# Redesigning a minibinder against a RidA family protein

The binder covered a helical surface of a RidA family protein, where a nonpolar patch lay among charged side chains. It was 72 residues long and initially met this surface through its second helix. All structures and outcomes described here came from computation, not from measurement.

Target sequence: MPPAHIVSHNPATVHPPAGGYSMGLELTQHRRLLFISGQVPERADGSVPEGFEAQCEQAWRNVREVLAAAGLGVAHLVKVTTFLTDRSQVVANRAIRRAMLGDHQPALTVVVVETVDSKWLLEIEAIAAE

Starting binder sequence: GLTKAEVDAILMAAPGKTLDDVQVDLFALKISITDQLDALGNSDPEEARRLRTAKSEIEQVLRKIADFLANN

Predicted starting complex, target first:
């Protein structure tokens, strides 16, 4: 049974990635795709941790829980999109993402937006493949 | 916040790593400790206290690193 086949593309003609991601991630074979809805930094009971670092960790933990429900892990992520609410969050966001992903380098988008509820300091959506 | 001498000491203890890389390693350790605490639940209160102490110490270092990076 062939595994999912992922190929990173980081051409020299594009500014190199600086924080644990790929400029392009090609999926050449797969058995399934998992689309992960945007994870807000809510605990299972709906409470939200105080502060950006705790919320960022919680949102990633929620991504991990959705992956685990499908029998997957962070190494199966092919695309991650992070919606931040303030430019001051970029350094901590990158550090926590790198800590969660280890050496895995999915395709990545990070932008600053307003979330639909001001208590959510970020939101993370993702796509995984096997 | 960290002094320059303290930053130099951290980097000498972690050859080949930037301060950003050390921050990543510390977050990874904190995440691992949090996962261990979740898995432990109430089964070993003494180990849980030891893990919470270690987590708190890591958080203090992370705050100092974050302050240094924000000001330099």
């Amino acid at each position: 049974m062939p595994p999912a086949h992922i190929v990173s593309h980081n051409p020299a003609t594009v500014h190199p990635p600086a924080g644990g991601y790929s400029m392009g991630l090609e999926l050449t074979q797969h058995r399934r795709l998992l689309f992960i809805s945007g994870q807000v930094p809510e605990r299972a009971d709906g409470s939200v941790p105080e502060g950006f670092e705790a919320q960022c960790e919680q949102a990633w933990r929620n991504v991990r829980e959705v992956l685990a429900a499908a029998g997957l892990g962070v190494a199966h992520l092919v695309k991650v999109t992070t919606f931040l609410t303030d430019r001051s969050q970029v350094v901590a966001n990158r550090a926590i993402r790198r800590a969660m992903l280890g050496d895995h380098q999915p395709a990545l988008t990070v932008v600053v937006v307003e979330t639909v509820d001001s208590k959510w300091l970020l939101e993370i959506e993702a796509i995984a493949a096997e | 916040g960290l002094t320059k001498a303290e930053v130099d000491a951290i980097l000498m203890a972690a050859p080949g790593k930037t301060l950003d890389d050390v921050q990543v390693d510390l977050f990874a350790l904190k995440i691992s400790i949090t996962d261990q605490l979740d898995a432990l639940g109430n089964s070993d209160p003494e180990e849980a206290r030891r893990l919470r102490t270690a987590k708190s110490e890591i958080e203090q270092v992370l705050r100092k690193i974050a302050d240094f990076l924000a000001n330099n």

Each variant carried replacements in the binder and was compared with its parent sequence, the best design up to that point.

## p.Asp21Pro and p.Phe27Leu

In helix 2, Asp21 formed a salt bridge with target Arg98, and Phe27 lay against target Glu53, Ala95 and Ile96. In this variant, predicted binding was weaker than in the parent sequence. The bridge disappeared, Leu27 did not reach Glu53, and neighbouring binder residues lost packing. The missing charge and the smaller side chain may both have contributed.

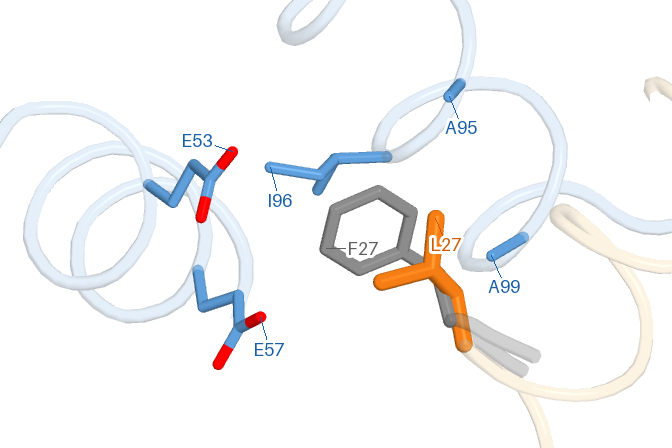
The p.Phe27Leu site near target Glu53, Ala95 and Ile96, with the old side chain gray, the new one orange and target residues blue. Throughout, dashed lines are the polar contacts of just the one model drawn; some don't hold up in repeat predictions, and the text doesn't count them.

## p.Lys30His and p.Leu69Phe

Lys30 in helix 2 paired with target Glu57, while Leu69 in helix 3 only grazed target Val91. The computed change in binding was an increase, and this variant became the parent sequence. His30 hydrogen-bonded to Glu57, and Phe69 rested on Val91. Binder Ile31 gained packing against Glu57 and a backbone hydrogen bond to target Arg61, which binder Thr34 now also touched. Together, the replacements probably seated helix 2 more closely.

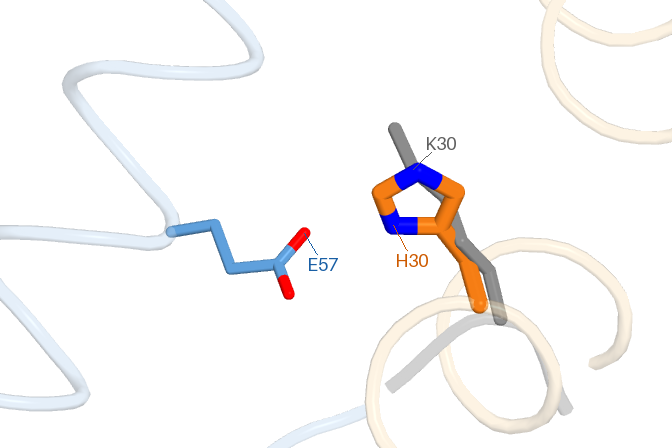
The p.Lys30His replacement beside target Glu57.

## p.Gln23Arg and p.Asp35Asn

In helix 2, Gln23 touched target Ala95, and Asp35 bridged target Arg61 and Arg64. With these replacements, the target was predicted to be held far more weakly. Arg23 paired with target Glu53 and touched Ala92, but Asn35 kept only a hydrogen bond to Arg64, and binder Phe69 left target Val91. Neutralizing a carboxylate between two arginines plausibly cost more than the new contacts returned.

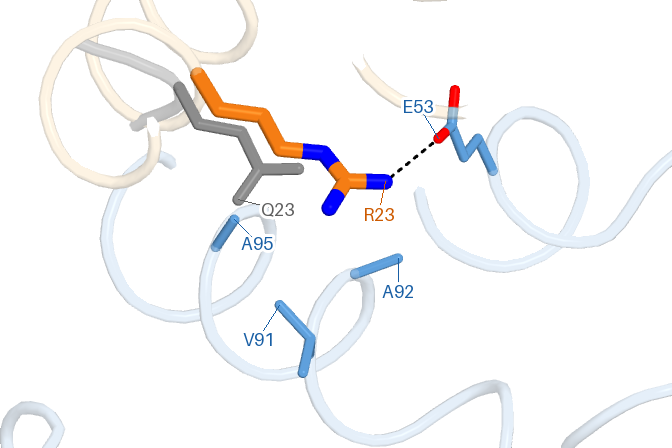
The p.Gln23Arg replacement near target Glu53, Ala92 and Ala95.

## p.Phe27Tyr, p.Ala28Gln and p.Asp35Glu

Phe27 covered target Glu53, Ala95 and Ile96, Ala28 faced target Ala99, and Asp35 joined the two arginines. As a result of the replacements, predicted affinity was reduced. Tyr27 and Gln28 kept the same partners, but Glu35 bridged only Arg64, and binder Ile31 lost contact with Ala99 and Arg61. The longer side chains may have displaced the helix.

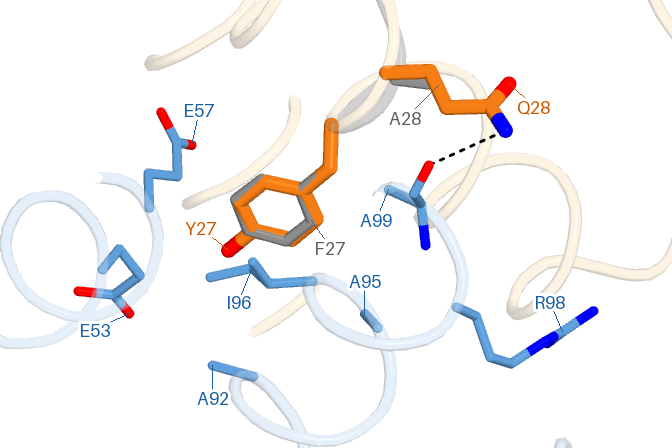
The p.Phe27Tyr and p.Ala28Gln replacements against target Glu53, Ala95, Ile96 and Ala99.

## p.Asp21Glu and p.Arg52Glu

Asp21 paired with target Arg98, whereas Arg52 in helix 3 had no lasting target contact. The variant was expected to bind about as well as the parent sequence, which was retained. Neither glutamate engaged the target steadily, but binder Asp20 took over the bridge to Arg98, which probably compensated.

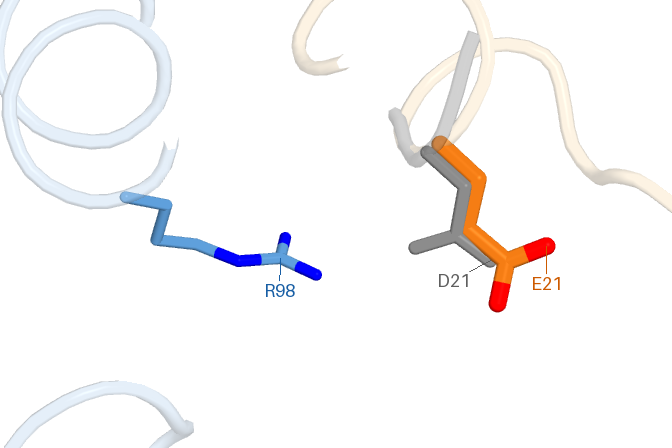
The p.Asp21Glu replacement near target Arg98.

## p.Ile31Lys, p.Ala66Gly and p.Phe69Trp

Ile31 nestled among target Glu57, Ala99 and Met100. In helix 3, Ala66 brushed target Glu53 and Phe69 touched target Val91. In this variant, modelled binding was far weaker than in the parent sequence. No reliable bound arrangement emerged, so the new contacts were unknown. Burying a lysine charge near target arginines was one plausible penalty, and glycine's tendency to destabilize helices was another.

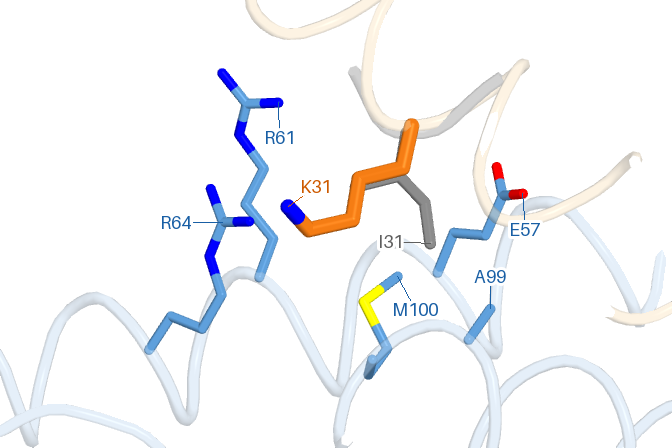
The p.Ile31Lys replacement with target Glu57, Arg61, Ala99 and Met100.

## p.Asp20Ala, p.Ala28Val and p.His30Lys

Asp20 lay just within reach of target Arg98, Ala28 met target Ala99, and His30 hydrogen-bonded to target Glu57. The predicted effect on binding was a decrease. Ala20 and Val28 made similar contacts, and Lys30 restored the original salt bridge, but the contacts that binder Ile31 and Thr34 had gained earlier vanished. This suggested, without isolating the effect, that histidine suited the seating of the helix better.

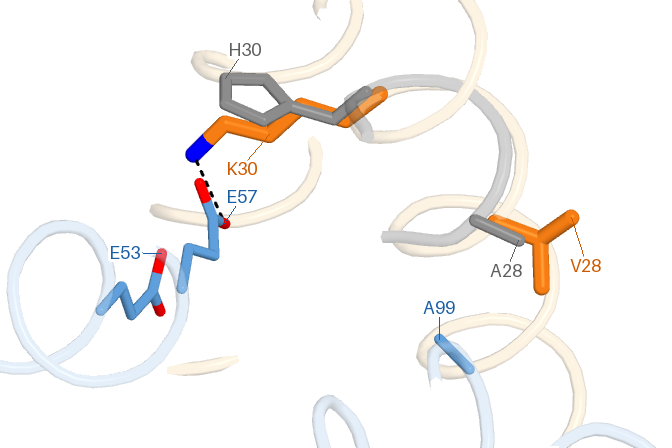
The p.His30Lys and p.Ala28Val replacements near target Glu53, Glu57 and Ala99.

## p.Pro15Tyr, p.Leu19Ile and p.Arg52Glu

Pro15, Leu19 and Arg52, in helices 1, 2 and 3 respectively, made no persistent contact with the target. With these replacements, the target was expected to be held more tightly, and all three entered the parent sequence. The new residues also stayed off the interface, yet binder Asp20 and Asp38 gained salt bridges to target Arg94 and Arg61, respectively. An indirect adjustment of the fold was possible, but the contacts did not reveal which replacement mattered.

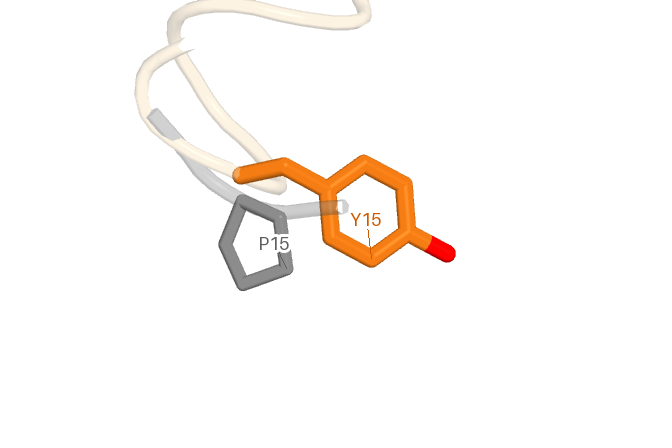
The p.Pro15Tyr replacement, with no target residue near enough to be drawn.

## p.Phe27Met, p.Ala28Ser and p.Asp38Lys

Phe27 and Ala28 sat on the nonpolar patch, and Asp38, farther along helix 2, paired with target Arg61. As a result of the replacements, much predicted affinity was lost. Met27 missed target Glu53, Ser28 scarcely reached target Ala99, and Lys38 placed a positive charge beside Arg61. Repulsion probably compounded the poorer packing.

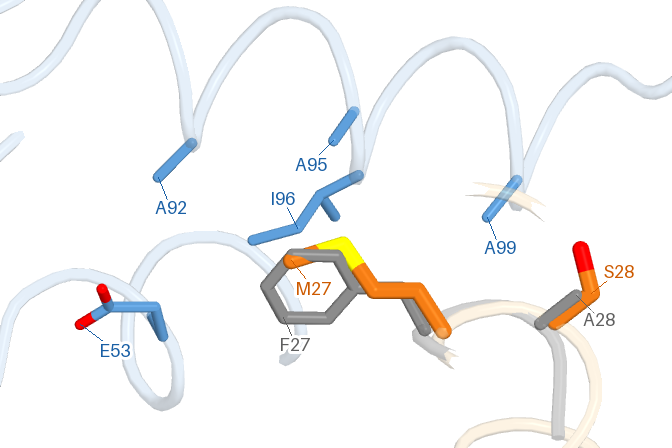
The p.Phe27Met and p.Ala28Ser replacements near target Glu53, Ala95, Ile96 and Ala99.

## p.Phe27Trp and p.Ala66Tyr

Phe27 contacted target Glu53, Ala95 and Ile96, while Ala66 skimmed Glu53. The variant was predicted to bind less avidly than the parent sequence. Trp27 kept those partners, but Tyr66 found none, and binder Asp20, Gln23 and Ile31 lost their respective links to target Arg94, Ala95 and Arg61. Accommodating the larger rings may have shifted the binder.

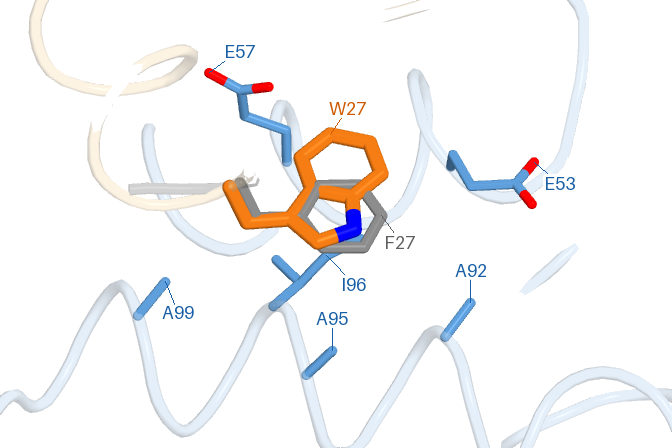
The p.Phe27Trp replacement against target Glu53, Ala95 and Ile96.

## p.Asp21Val, p.Ala28Lys and p.Ile31Phe

Asp21 bridged to target Arg98, Ala28 touched target Ala99, and Ile31 lay among target Glu57, Ala99 and Met100. In this variant, the computed association was weaker than in the parent sequence. Lys28 still met Ala99, and Phe31 extended its packing to target Arg61 and Ile96, but Val21 lost the bridge. Broader packing apparently could not offset the less favorable charges or the added bulk.

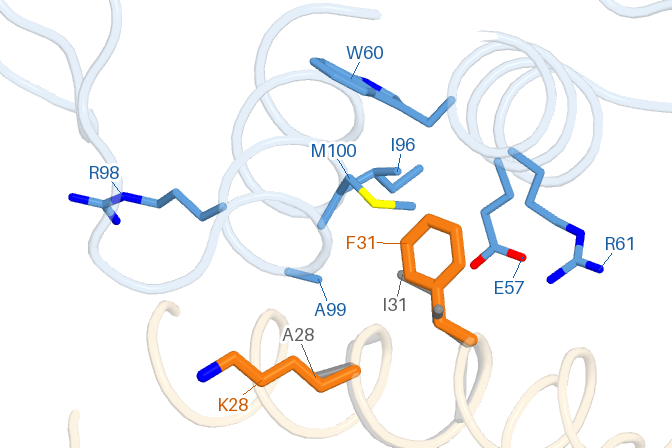
The p.Ile31Phe and p.Ala28Lys replacements among target Glu57, Arg61, Ile96, Ala99 and Met100.

## p.Val24Asn and p.Phe27Trp

Val24 in helix 2 fitted against target Ala95, Arg98 and Ala99, beside the patch covered by Phe27. The modelled change in binding was a large decrease. Asn24 touched Arg98 and hydrogen-bonded to the Ala99 backbone but lost packing on both alanines, while Trp27 again kept its partners. Because the earlier Trp27 variant had suffered less, a polar residue at position 24 probably added to the loss.

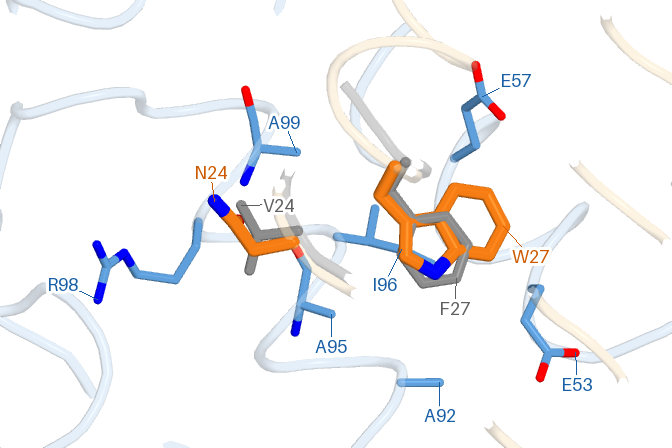
The p.Phe27Trp and p.Val24Asn replacements over target Ala95, Ile96, Arg98 and Ala99.

## p.His30Arg, p.Ile31Thr and p.Asp35Trp

His30 and Ile31 both met target Glu57, Ile31 also reached target Ala99 and Met100, and Asp35 bridged target Arg61 and Arg64. With these replacements, the predicted hold on the target was much looser. Arg30 and Thr31 made polar contacts with Glu57, but Thr31 lost Ala99, and Trp35 lay against the arginines and Met100. Such packing was probably a poor substitute for charge pairing.

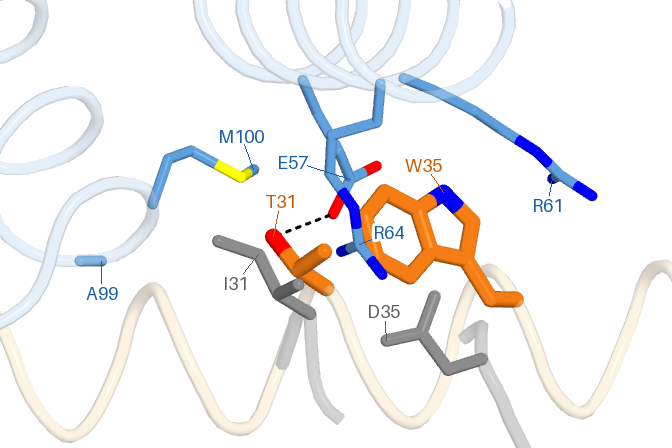
The p.Ile31Thr and p.Asp35Trp replacements near target Glu57, Arg61, Arg64 and Met100.

## p.Ile31Val, p.Asp35Asn and p.Phe69Tyr

Ile31 touched target Glu57, Ala99 and Met100, Asp35 engaged the arginine pair, and Phe69 rested on target Val91. As a result of the replacements, computed affinity fell sharply. Tyr69 stayed on Val91, but Val31 lost Ala99 and the backbone bond to Arg61, and Asn35 hardly reached either arginine. Similar shapes apparently could not stand in for isoleucine's reach and aspartate's charge.

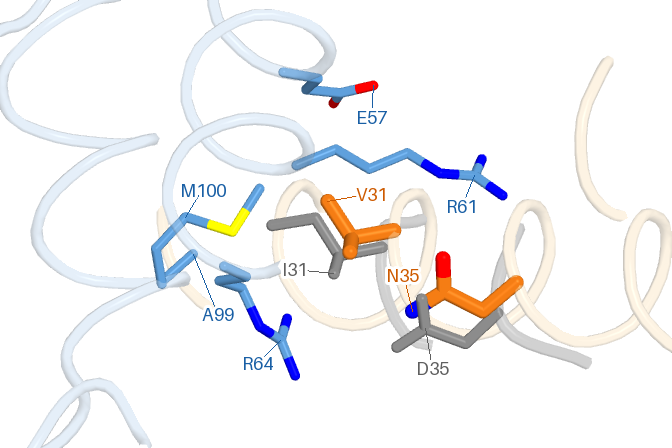
The p.Ile31Val and p.Asp35Asn replacements near target Arg61, Arg64, Ala99 and Met100.

## p.Val24Trp, p.Ile31Gln and p.Asp35Asn

Val24 and Ile31 flanked target Ala99, and Asp35 paired with target Arg61 and Arg64. The variant was expected to bind far less avidly than the parent sequence. Its position on the target could not be modelled with confidence. Crowding at position 24, polarity at 31 and lost charge at 35 were all possible causes.

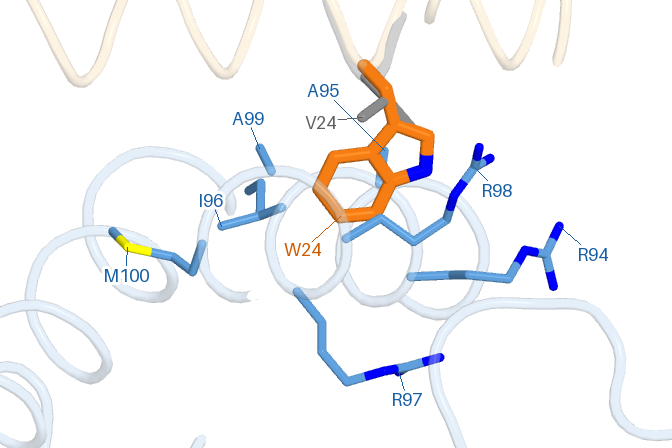
The p.Val24Trp replacement, overlaid on the earlier design's pose, near target Ala95, Arg98 and Ala99.

## p.Asp20Phe and p.Ile31Pro

Asp20 paired with target Arg94, while Ile31 supplied both packing and a backbone bond to target Arg61. The predicted effect on binding was a steep decrease. Phe20 lay against target Arg94, Ala95 and Arg98, but Pro31 made only glancing contacts, and binder Asp21 and Asp35 lost their bridges to target Arg98 and Arg64. Proline, lacking an amide hydrogen, probably distorted helix 2.

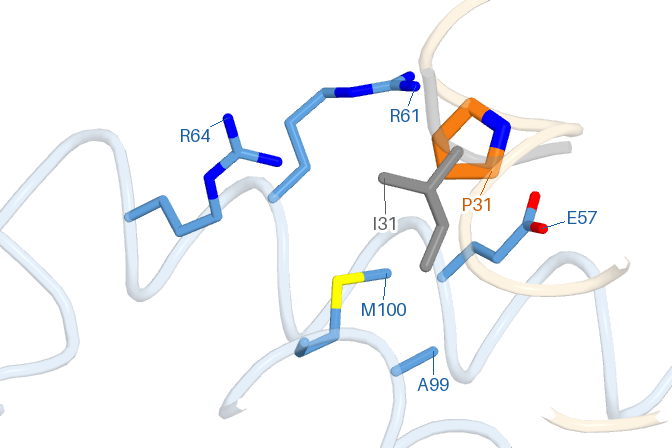
The p.Ile31Pro replacement near target Glu57, Arg61 and Met100.

## The final design and what the target favored

The best design carried p.Pro15Tyr, p.Leu19Ile, p.Lys30His, p.Arg52Glu and p.Leu69Phe. Its interface was modelled with confidence, and its predicted binding was far better than that of the starting design.

Final binder sequence: GLTKAEVDAILMAAYGKTIDDVQVDLFALHISITDQLDALGNSDPEEARRLETAKSEIEQVLRKIADFFANN

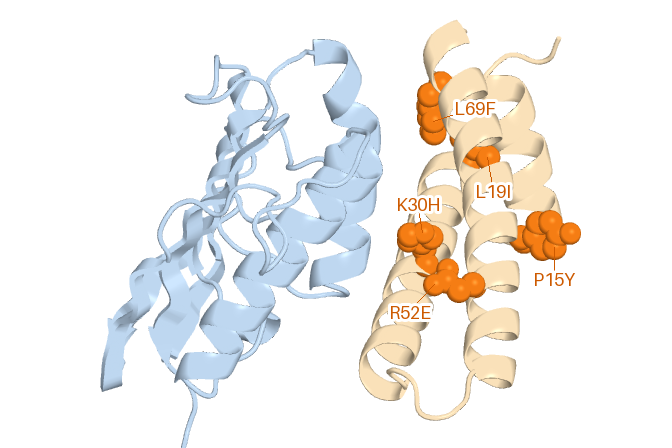
The final complex, with the target pale blue, the binder pale orange and the side chains that differ from the start as orange spheres.

The predictions favored a closely fitted nonpolar stripe on binder helix 2, with Val24, Phe27, a small Ala28 and Ile31 covering target Ala95, Ile96, Ala99 and Met100. Aspartates flanked this stripe, with Asp20 and Asp21 facing target Arg94 and Arg98, and Asp35 and Asp38 facing the target's Arg61 and Arg64 pair. Histidine at position 30, bonded to target Glu57, and phenylalanine at 69, against target Val91, were favored together.

Although no replacement was tested alone, the predictions argued against enlarging or shrinking the stripe's side chains, making them polar, placing proline in helix 2, or removing negative charge opposite the arginines. A new contact was seldom an advantage when it came at the expense of the existing fit.